How does an antibody grip a surface that is acidic and greasy at once? On this target, acids crowd the helices: E59, D62, D63, E65 and D77 sit close to the hydrophobic L55 and F70, with histidines H52 and H69 nearby. A binder has to answer the negative charge without giving up snug packing on the oily patches. The target is a DUF3144 domain-containing protein from Gammaproteobacteria, and the binder is an antibody Fv, a heavy-chain and a light-chain variable domain. Every structure and every outcome here comes from a computer model; nothing has been measured in the lab. Residues are numbered sequentially along each chain.

Target sequence: MTAPKTDDDLYWDQVDAFLEQANNACDNADPGVVAAALLNAAARFNAFVVAHASLDKKEFADDVEGTTHFISGRFRDQLKAHMEDYRDHYAELIGTREHPEG

Starting template: VH: EVKLLESGPGLVAPSESLSITCTISGFSITNQHFSWIRQPPGKGLEWLGVIYSGGSTRFNSLFKSRLSITRDNSKSQVFLEMDSLQTDDTAMYYCAKTTPYRGINYWGQGTSVTVSS VL: EIVMTQSPKFMSTSIGDRVNITCKATQNIKDYVTWYQQKPGQSPQALIFLAKFQSTGVPARFTGSGSGTDFTLTINNVKSEDLADYFCLQFYQTPLTFGSGTKLEIK

Backbone model:
Amino acid sequence: MTAPKTDDDLYWDQVDAFLEQANNACDNADPGVVAAALLNAAARFNAFVVAHASLDKKEFADDVEGTTHFISGRFRDQLKAHMEDYRDHYAELIGTREHPEG
Amino acid sequence: EVKLLESGPGLVAPSESLSITCTISGFSITNQHFSWIRQPPGKGLEWLGVIYSGGSTRFNSLFKSRLSITRDNSKSQVFLEMDSLQTDDTAMYYCAKTTPYRGINYWGQGTSVTVSS
Amino acid sequence: EIVMTQSPKFMSTSIGDRVNITCKATQNIKDYVTWYQQKPGQSPQALIFLAKFQSTGVPARFTGSGSGTDFTLTINNVKSEDLADYFCLQFYQTPLTFGSGTKLEIK
């Protein structure tokens, strides 16, 4: 019997699961369309999480501007980090996939 | 009406333990996070720790060995326990609602704790 | 841990004046700052969150600015009810840490 998963393990398992689903969807759809769909879904679900954690409608309504700023800022930072990772490891991440073996 | 009410012993002898109950009314605490903060007389505020909606906790390392924070969602209560009190633990103690985008959002009324012989 | 250096510690001002209170962080904390007002005998009340967004019911004369390491709370057209202690909080990372506070008095 293994130890229960930590919150960090659960987070990364979920990230990996979403990425796997997106990669599989690219077999039958343009990757640009898949990326746009993911972005929309993420926006919708984050709005739900904020609403669910709010005291009431008034608090949620008053917080729309601040929470939109907060969540979009986190996304911007994550996107930049991943873009820089691709920049710094381009041959490893892209070149290997562009040159299939056997 | 939203209300956070701290209830504690008022006076504690040195080396004894402190227990404070925060009773919340006006909303469900099931999806909410709570911090404990204290304010010594004439001094700045000190964050003690947080308990998240799922029950996990984070503590200020300065107090970590002496602190316990727990919650009972069915009673709408959050609890602070602190061991081995000394006179410099004299302070106003607050519970407060905490969110990722505001930090500490809504404060209780506070309860005064004096540590003296 | 992140230290928030707040200034001034004490400020005496006249009704109608403009007041600036600053907090400086020891590292980049983006805009993860909340400003509080604590009137005598009361618990703190949030004024501004995420450096610039007003909390519900806060008068427009309270504004916040800054990002990174330098943050300012501005009180325009000071009124007698603004007599209070003011302080910042960083919530970029735990432990959460507060500025030392500014006591505002009306002369």

Problem: Heavy-chain R102, in CDR-H3, forms a salt bridge with the target's D63. R102→W trades that positive charge for a large, neutral aromatic ring. Would swapping the template for this variant improve our predicted hit?

Solution: No, the model calls it a setback. W102 has no placement the model trusts. The likely reason is charge: tryptophan cannot pair with an acid as arginine does.

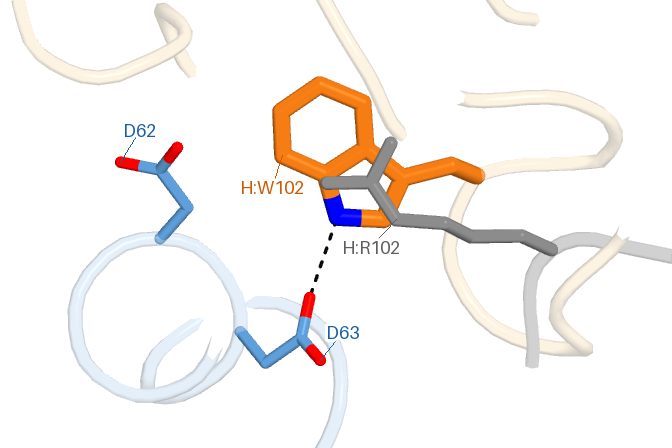
Heavy-chain R102→W beside target residues D62 and D63, with the old side chain in gray, the new one in orange and the target in blue. Throughout, dashed lines are the polar contacts of just the one model drawn; the discussion ignores those that don't recur across predictions.

Problem: Light-chain L50, in CDR-L2, packs against the target's G66 and F70. L50→Y puts a bigger, partly polar aromatic residue in its place. What does the substitution do to the binder's predicted affinity?

Solution: It lowers it. The model finds no reliable position for Y50 at the interface. Perhaps the extra bulk fits poorly where the smaller leucine sits.

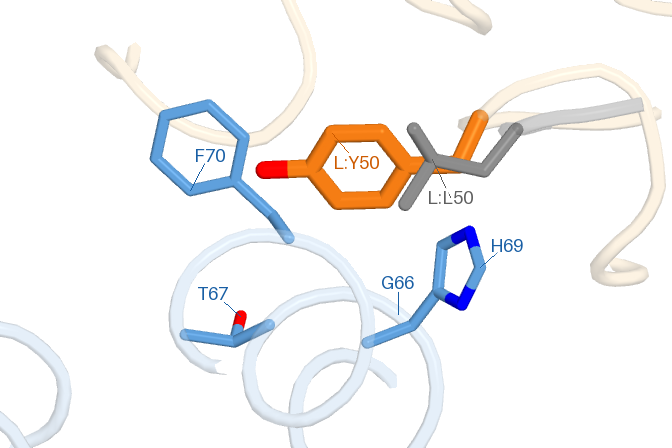
Light-chain L50→Y near target residues G66, T67, H69 and F70.

Problem: Light-chain Y32, in CDR-L1, packs on the target's F70. Y32→K replaces its ring with a flexible, positively charged chain. Would this variant be preferred over the template for engaging the target?

Solution: No, the template is predicted to bind better. K32 is left without a dependable pose. Lysine has no aromatic ring to offer F70, which probably matters here.

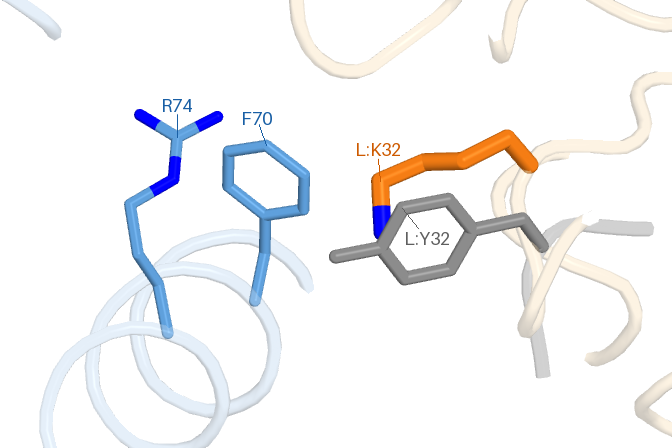
Light-chain Y32→K near target residues F70 and R74.

Problem: This variant carries two substitutions, heavy-chain Y101→H and light-chain D31→Y. Y101, in CDR-H3, hydrogen-bonds to the target's D63 and packs on D63, T67 and F70. D31, in CDR-L1, hydrogen-bonds to the target's H69. Would the pair make a better predicted hit than the template?

Solution: No, it is a predicted setback. Neither H101 nor Y31 is placed with confidence. Histidine is a smaller ring than tyrosine, and tyrosine lacks aspartate's charge, but the two changes arrive together, so the loss can't be assigned to either.

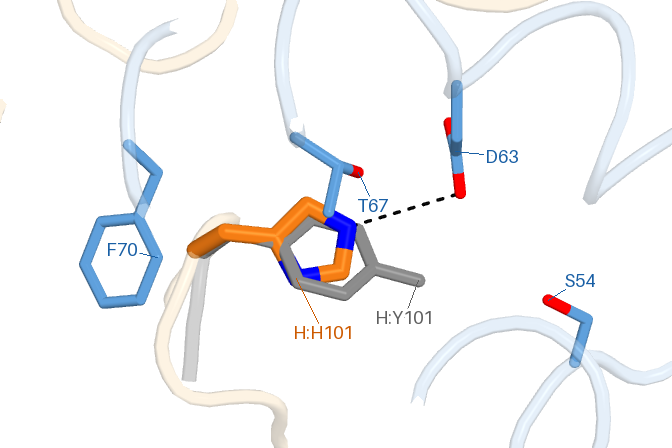
Heavy-chain Y101→H near target residues S54, D63, T67 and F70.

Problem: Two light-chain substitutions come together here, Y32→N and T56→R. Y32 packs on the target's F70, while T56, in CDR-L2, hydrogen-bonds to D62 and packs against it. What does Y32→N + T56→R do to predicted affinity?

Solution: It lowers it. The model is unsure where either new side chain goes. Asparagine, like lysine at this position, lacks a ring for F70, but the result doesn't say how much of the damage comes from R56.

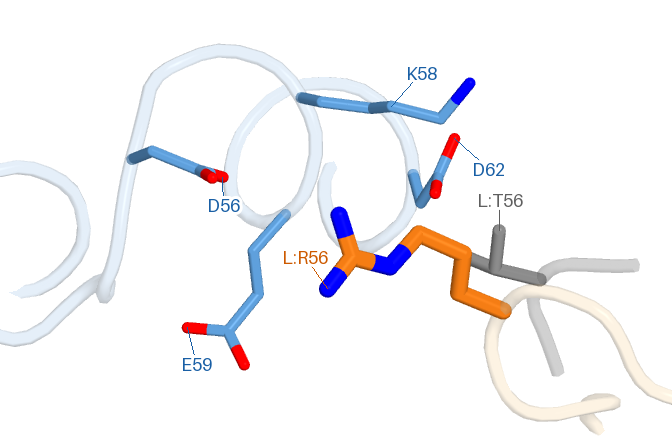
Light-chain T56→R near target residues D56, K58, E59 and D62.

Problem: Light-chain D31 hydrogen-bonds to the target's H69. D31→H, made alone, sets a histidine where the acid was. Would the variant be preferred over the template?

Solution: No, the template is the predicted better binder. H31 has no settled position. Losing the acid's negative charge opposite a histidine is a plausible cause.

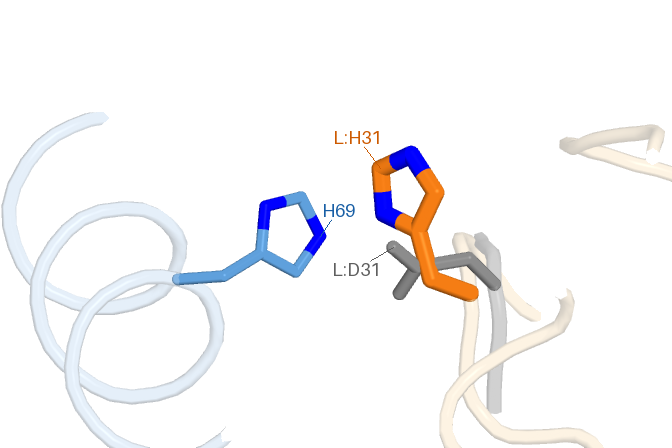
Light-chain D31→H near target residue H69, with the variant laid onto the template's pose.

Problem: Heavy-chain Y101 both hydrogen-bonds to the target's D63 and packs on D63, T67 and F70. Y101→P substitutes a compact, rigid residue. Does this variant improve on the template as a predicted hit?

Solution: No, the prediction is a setback. P101 can't be placed with any certainty. Proline has neither the aromatic ring nor the hydroxyl of tyrosine, so both kinds of contact are likely to suffer.

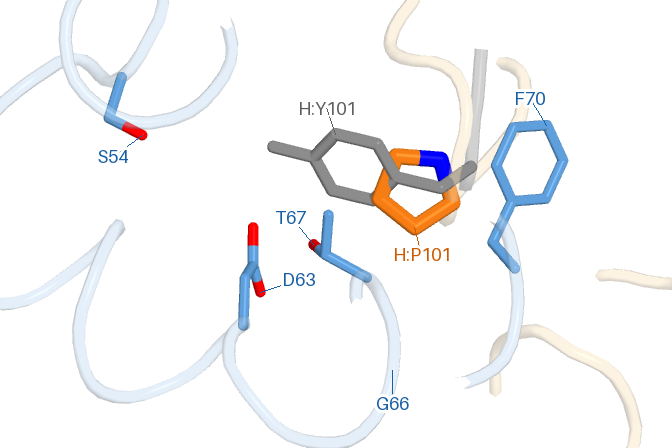
Heavy-chain Y101→P near target residues S54, D63, G66, T67 and F70.

Problem: The same tyrosine, with its contacts to D63, T67 and F70, now becomes leucine. Y101→L keeps a hydrophobic side chain but drops the ring and the hydroxyl. What does that do to predicted affinity?

Solution: It lowers it. L101, too, lacks a credible pose. Greasiness alone does not seem to replace what tyrosine brings to this spot.

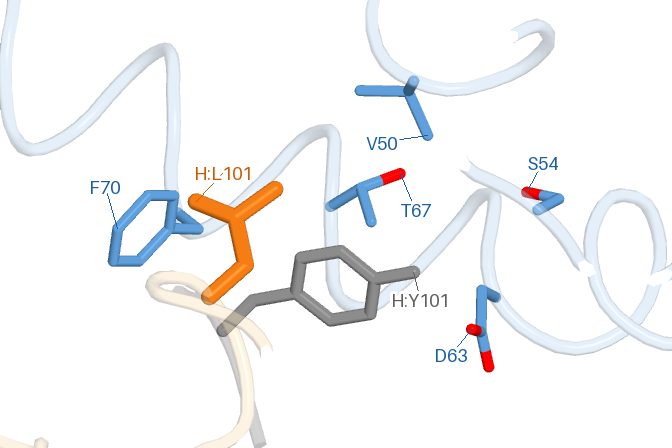
Heavy-chain Y101→L near target residues V50, S54, D63, T67 and F70, with the variant laid onto the template's pose.

Problem: Heavy-chain N31, in CDR-H1, hydrogen-bonds to the target's H52 and packs against it. N31→H brings a larger polar ring to the same place. Would this variant be chosen over the template?

Solution: No; neither is predicted to bind better, and the template stays. H31 keeps both the hydrogen bond and the packing on H52, which fits the even result. Elsewhere, heavy-chain N105 loses its hydrogen bond to E59, apparently at little cost.

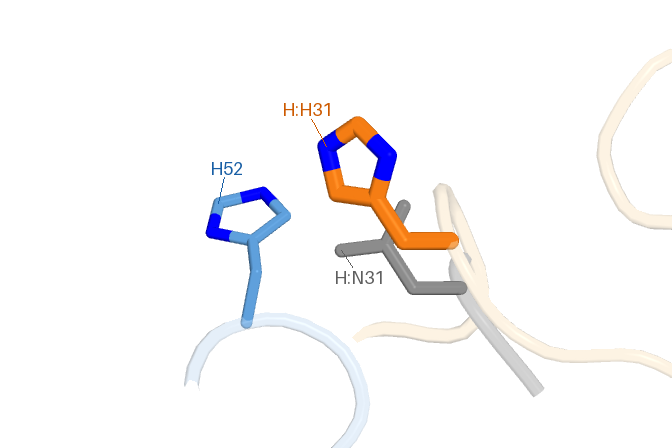
Heavy-chain N31→H near target residue H52.

Problem: Two light-chain substitutions travel together, F49→Y and Y92→D. F49, a framework residue, packs on the target's G66. Y92, in CDR-L3, has no steady contact with the target. Would F49→Y + Y92→D give a better predicted hit than the template?

Solution: Yes, a predicted improvement, and this variant becomes the new template. Y49 still packs on G66 and adds a hydrogen bond to D63, while D92 stays out of steady contact. The light-chain K30 salt bridge with D77 disappears. Tyrosine's added hydroxyl is a reasonable explanation, though the pair was never split.

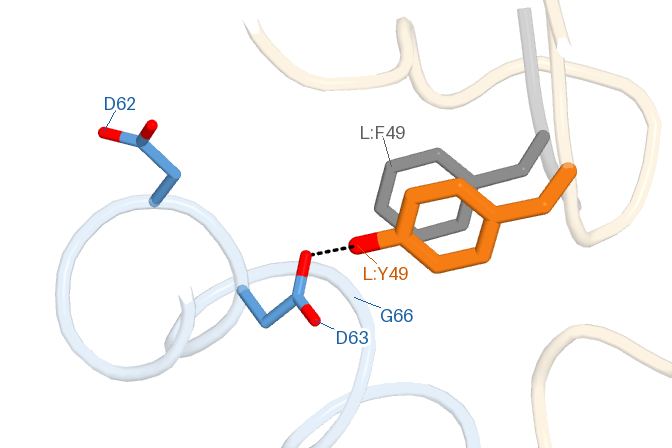
Light-chain F49→Y near target residues D62, D63 and G66.

Problem: On the new template, heavy-chain P100 packs on the target's F70, and light-chain F53 packs on E65, G66 and H69. The variant combines P100→D with F53→L, one substitution adding an acid and the other removing a ring. What happens to predicted affinity?

Solution: It drops. D100 still packs on F70, but L53 makes only faint contact with E65 and G66, and the whole binding pose shifts. Heavy-chain Y101 gains contact with D63, while light-chain Y49 loses its hydrogen bond there. Leucine's smaller size may explain the thinner packing, but the overall loss belongs to the pair.

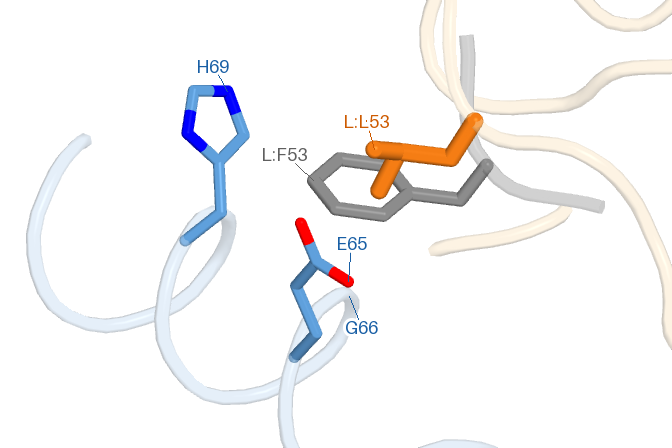
Light-chain F53→L near target residues E65, G66 and H69.

Problem: Light-chain Y32 still packs on the target's F70. Y32→L offers a hydrophobic side chain without a ring. Would it be preferred over the template?

Solution: No, the template is predicted to bind far better. L32 gets no convincing placement. Since leucine is hydrophobic, the missing aromatic ring is the likelier problem.

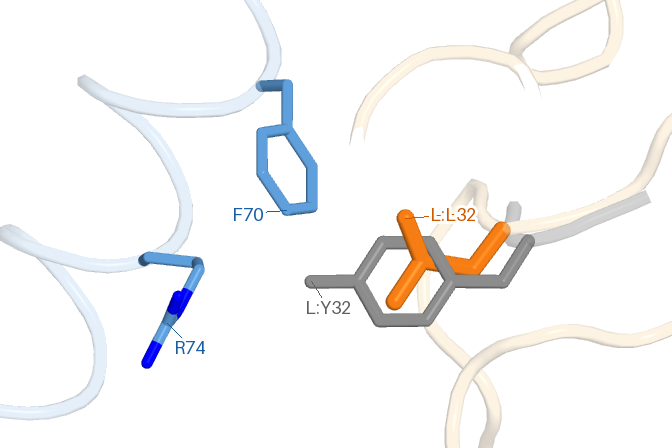
Light-chain Y32→L near target residues F70 and R74.

Problem: Heavy-chain N105, in CDR-H3, makes only marginal contact with the target's E59 in this template. N105→D keeps the size nearly constant and adds a negative charge. Does the variant improve our predicted hit?

Solution: Yes, it is a predicted improvement and becomes the template. D105 sits near E59, a like charge that should be unfavorable by itself. But heavy-chain R102 gains a salt bridge with E59, while N31 loses its contacts with H52. That new salt bridge may outweigh the costs, though the contacts don't settle the matter.

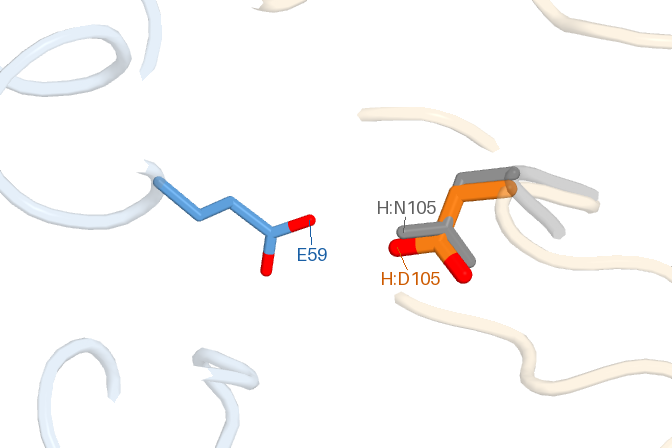
Heavy-chain N105→D near target residue E59.

Problem: Heavy-chain Y52, in CDR-H2, has no steady contact with the target. Y52→P replaces a large aromatic residue with a small, rigid one. What does this do to predicted affinity?

Solution: Nothing meaningful; it holds steady, and the template stays. P52 makes no steady contact either. The backbone of heavy-chain S56 picks up a hydrogen bond to D7, and light-chain Y49 packs on D63, yet neither moves the ranking.

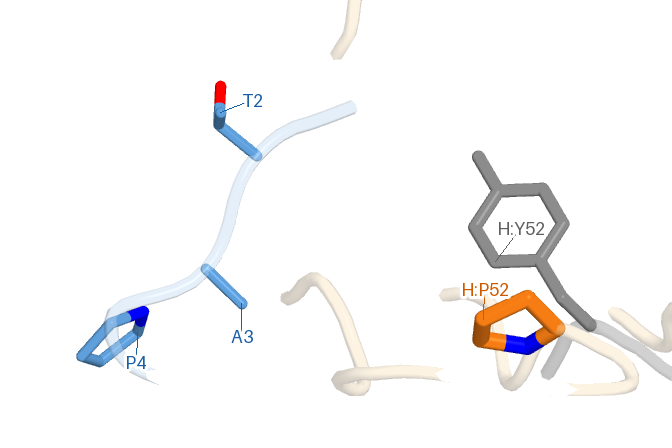
Heavy-chain Y52→P near target residues T2, A3 and P4.

Problem: Light-chain F53 packs on the target's E65, G66 and H69. F53→K swaps the ring for a positive charge close to an acid. Would this variant be preferred over the template?

Solution: No, the template is the far better predicted binder. K53 has no position the model can vouch for. Nearness to E65 evidently doesn't make up for the lost aromatic bulk.

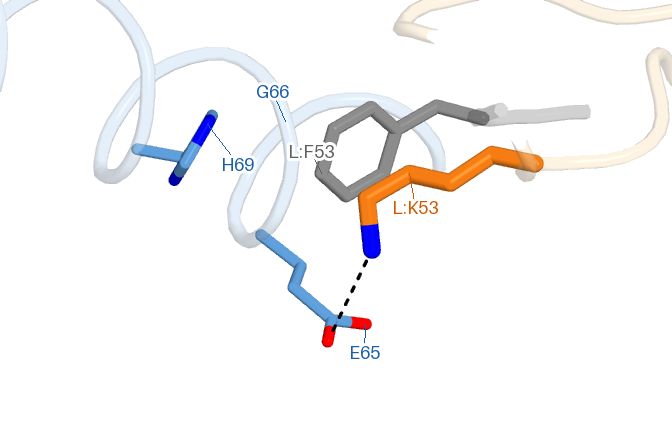
Light-chain F53→K near target residues E65, G66 and H69.

Problem: Heavy-chain Y52, still without steady target contact, becomes phenylalanine. Y52→F removes a hydroxyl and keeps the ring. Is the variant a better predicted hit than the template?

Solution: No, it's a lateral change, so the template stays. F52 is as detached from the target as Y52, which probably explains the tie.

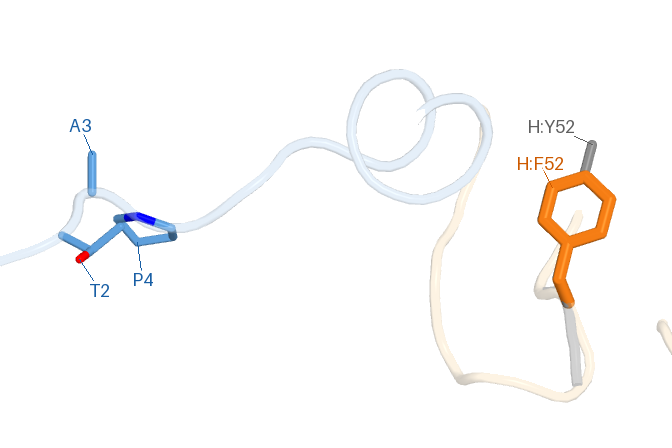
Heavy-chain Y52→F near target residues T2, A3 and P4.

Problem: Heavy-chain R102 now forms salt bridges with both E59 and D63 on the target. R102→K preserves the positive charge on a slimmer side chain. What does the substitution do to predicted affinity?

Solution: It raises it, and this variant becomes the template. K102 keeps both salt bridges, and light-chain Y49 also packs on D63. Retained charge probably explains why lysine is tolerated; why it ranks above arginine is less clear from the contacts.

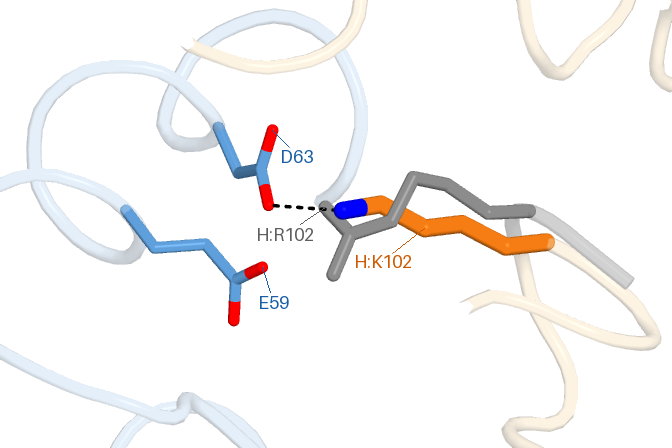
Heavy-chain R102→K near target residues E59 and D63.

Problem: Heavy-chain S56, in CDR-H2, hydrogen-bonds to the target's D7. S56→P removes the small hydroxyl side chain in favor of a rigid, nonpolar one. Would the variant be preferred over the template?

Solution: No; neither is predicted to bind better, and the template stays. P56 merely grazes D7. The lost hydrogen bond seems to contribute little.

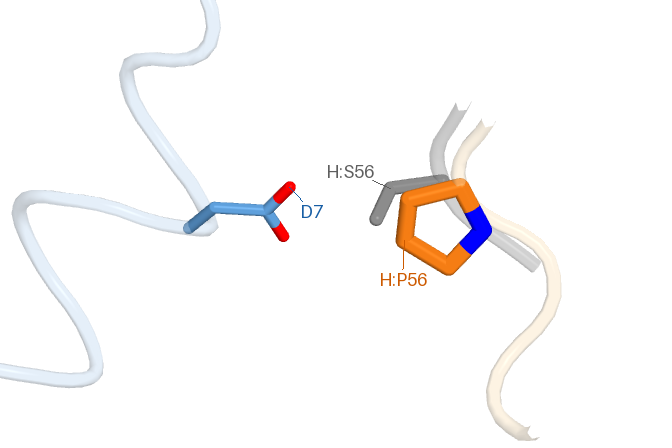
Heavy-chain S56→P near target residue D7.

The best design overall is therefore the template with heavy-chain R102→K + N105→D and light-chain F49→Y + Y92→D. It is predicted to be far better than the starting design, with moderate confidence in its modelled interface.

Final design: VH: EVKLLESGPGLVAPSESLSITCTISGFSITNQHFSWIRQPPGKGLEWLGVIYSGGSTRFNSLFKSRLSITRDNSKSQVFLEMDSLQTDDTAMYYCAKTTPYKGIDYWGQGTSVTVSS VL: EIVMTQSPKFMSTSIGDRVNITCKATQNIKDYVTWYQQKPGQSPQALIYLAKFQSTGVPARFTGSGSGTDFTLTINNVKSEDLADYFCLQFDQTPLTFGSGTKLEIK

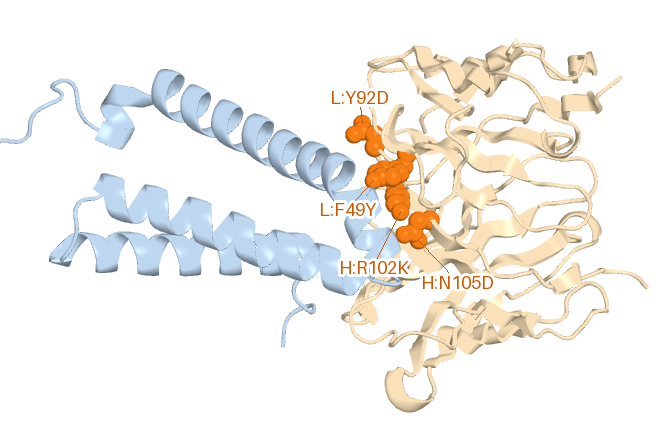
The whole final complex, with the target in pale blue, the binder in pale orange and the side chains that differ from the start shown as orange spheres.

What does this target want from a binder? The predictions favor aromatic side chains around F70 and G66. Light-chain position 32 wants tyrosine: lysine and leucine both fail alone, and asparagine fails in company. Heavy-chain 101 also wants tyrosine, since proline and leucine fall short alone, and histidine does in a pair. Light-chain 53 favors phenylalanine; lysine is far worse, and leucine is doubtful because it was tested alongside another change. Light-chain 50 prefers leucine to the bulkier tyrosine.

Charge needs equal care. Heavy-chain 102 calls for a positive side chain facing E59 and D63, with lysine favored over arginine in the later template and tryptophan a poor substitute. Light-chain 31 favors aspartate opposite H69. Heavy-chain 105 favors aspartate over asparagine, despite E59 nearby. Tyrosine at light-chain 49 looks useful for reaching D63, but its gain is shared with Y92→D.

Heavy-chain positions 31, 52 and 56 tolerate the changes tried, so they offer room to vary. What the predictions advise against is removing the rings at light-chain 32 and 53 or heavy-chain 101, or giving up the positive charge at heavy-chain 102.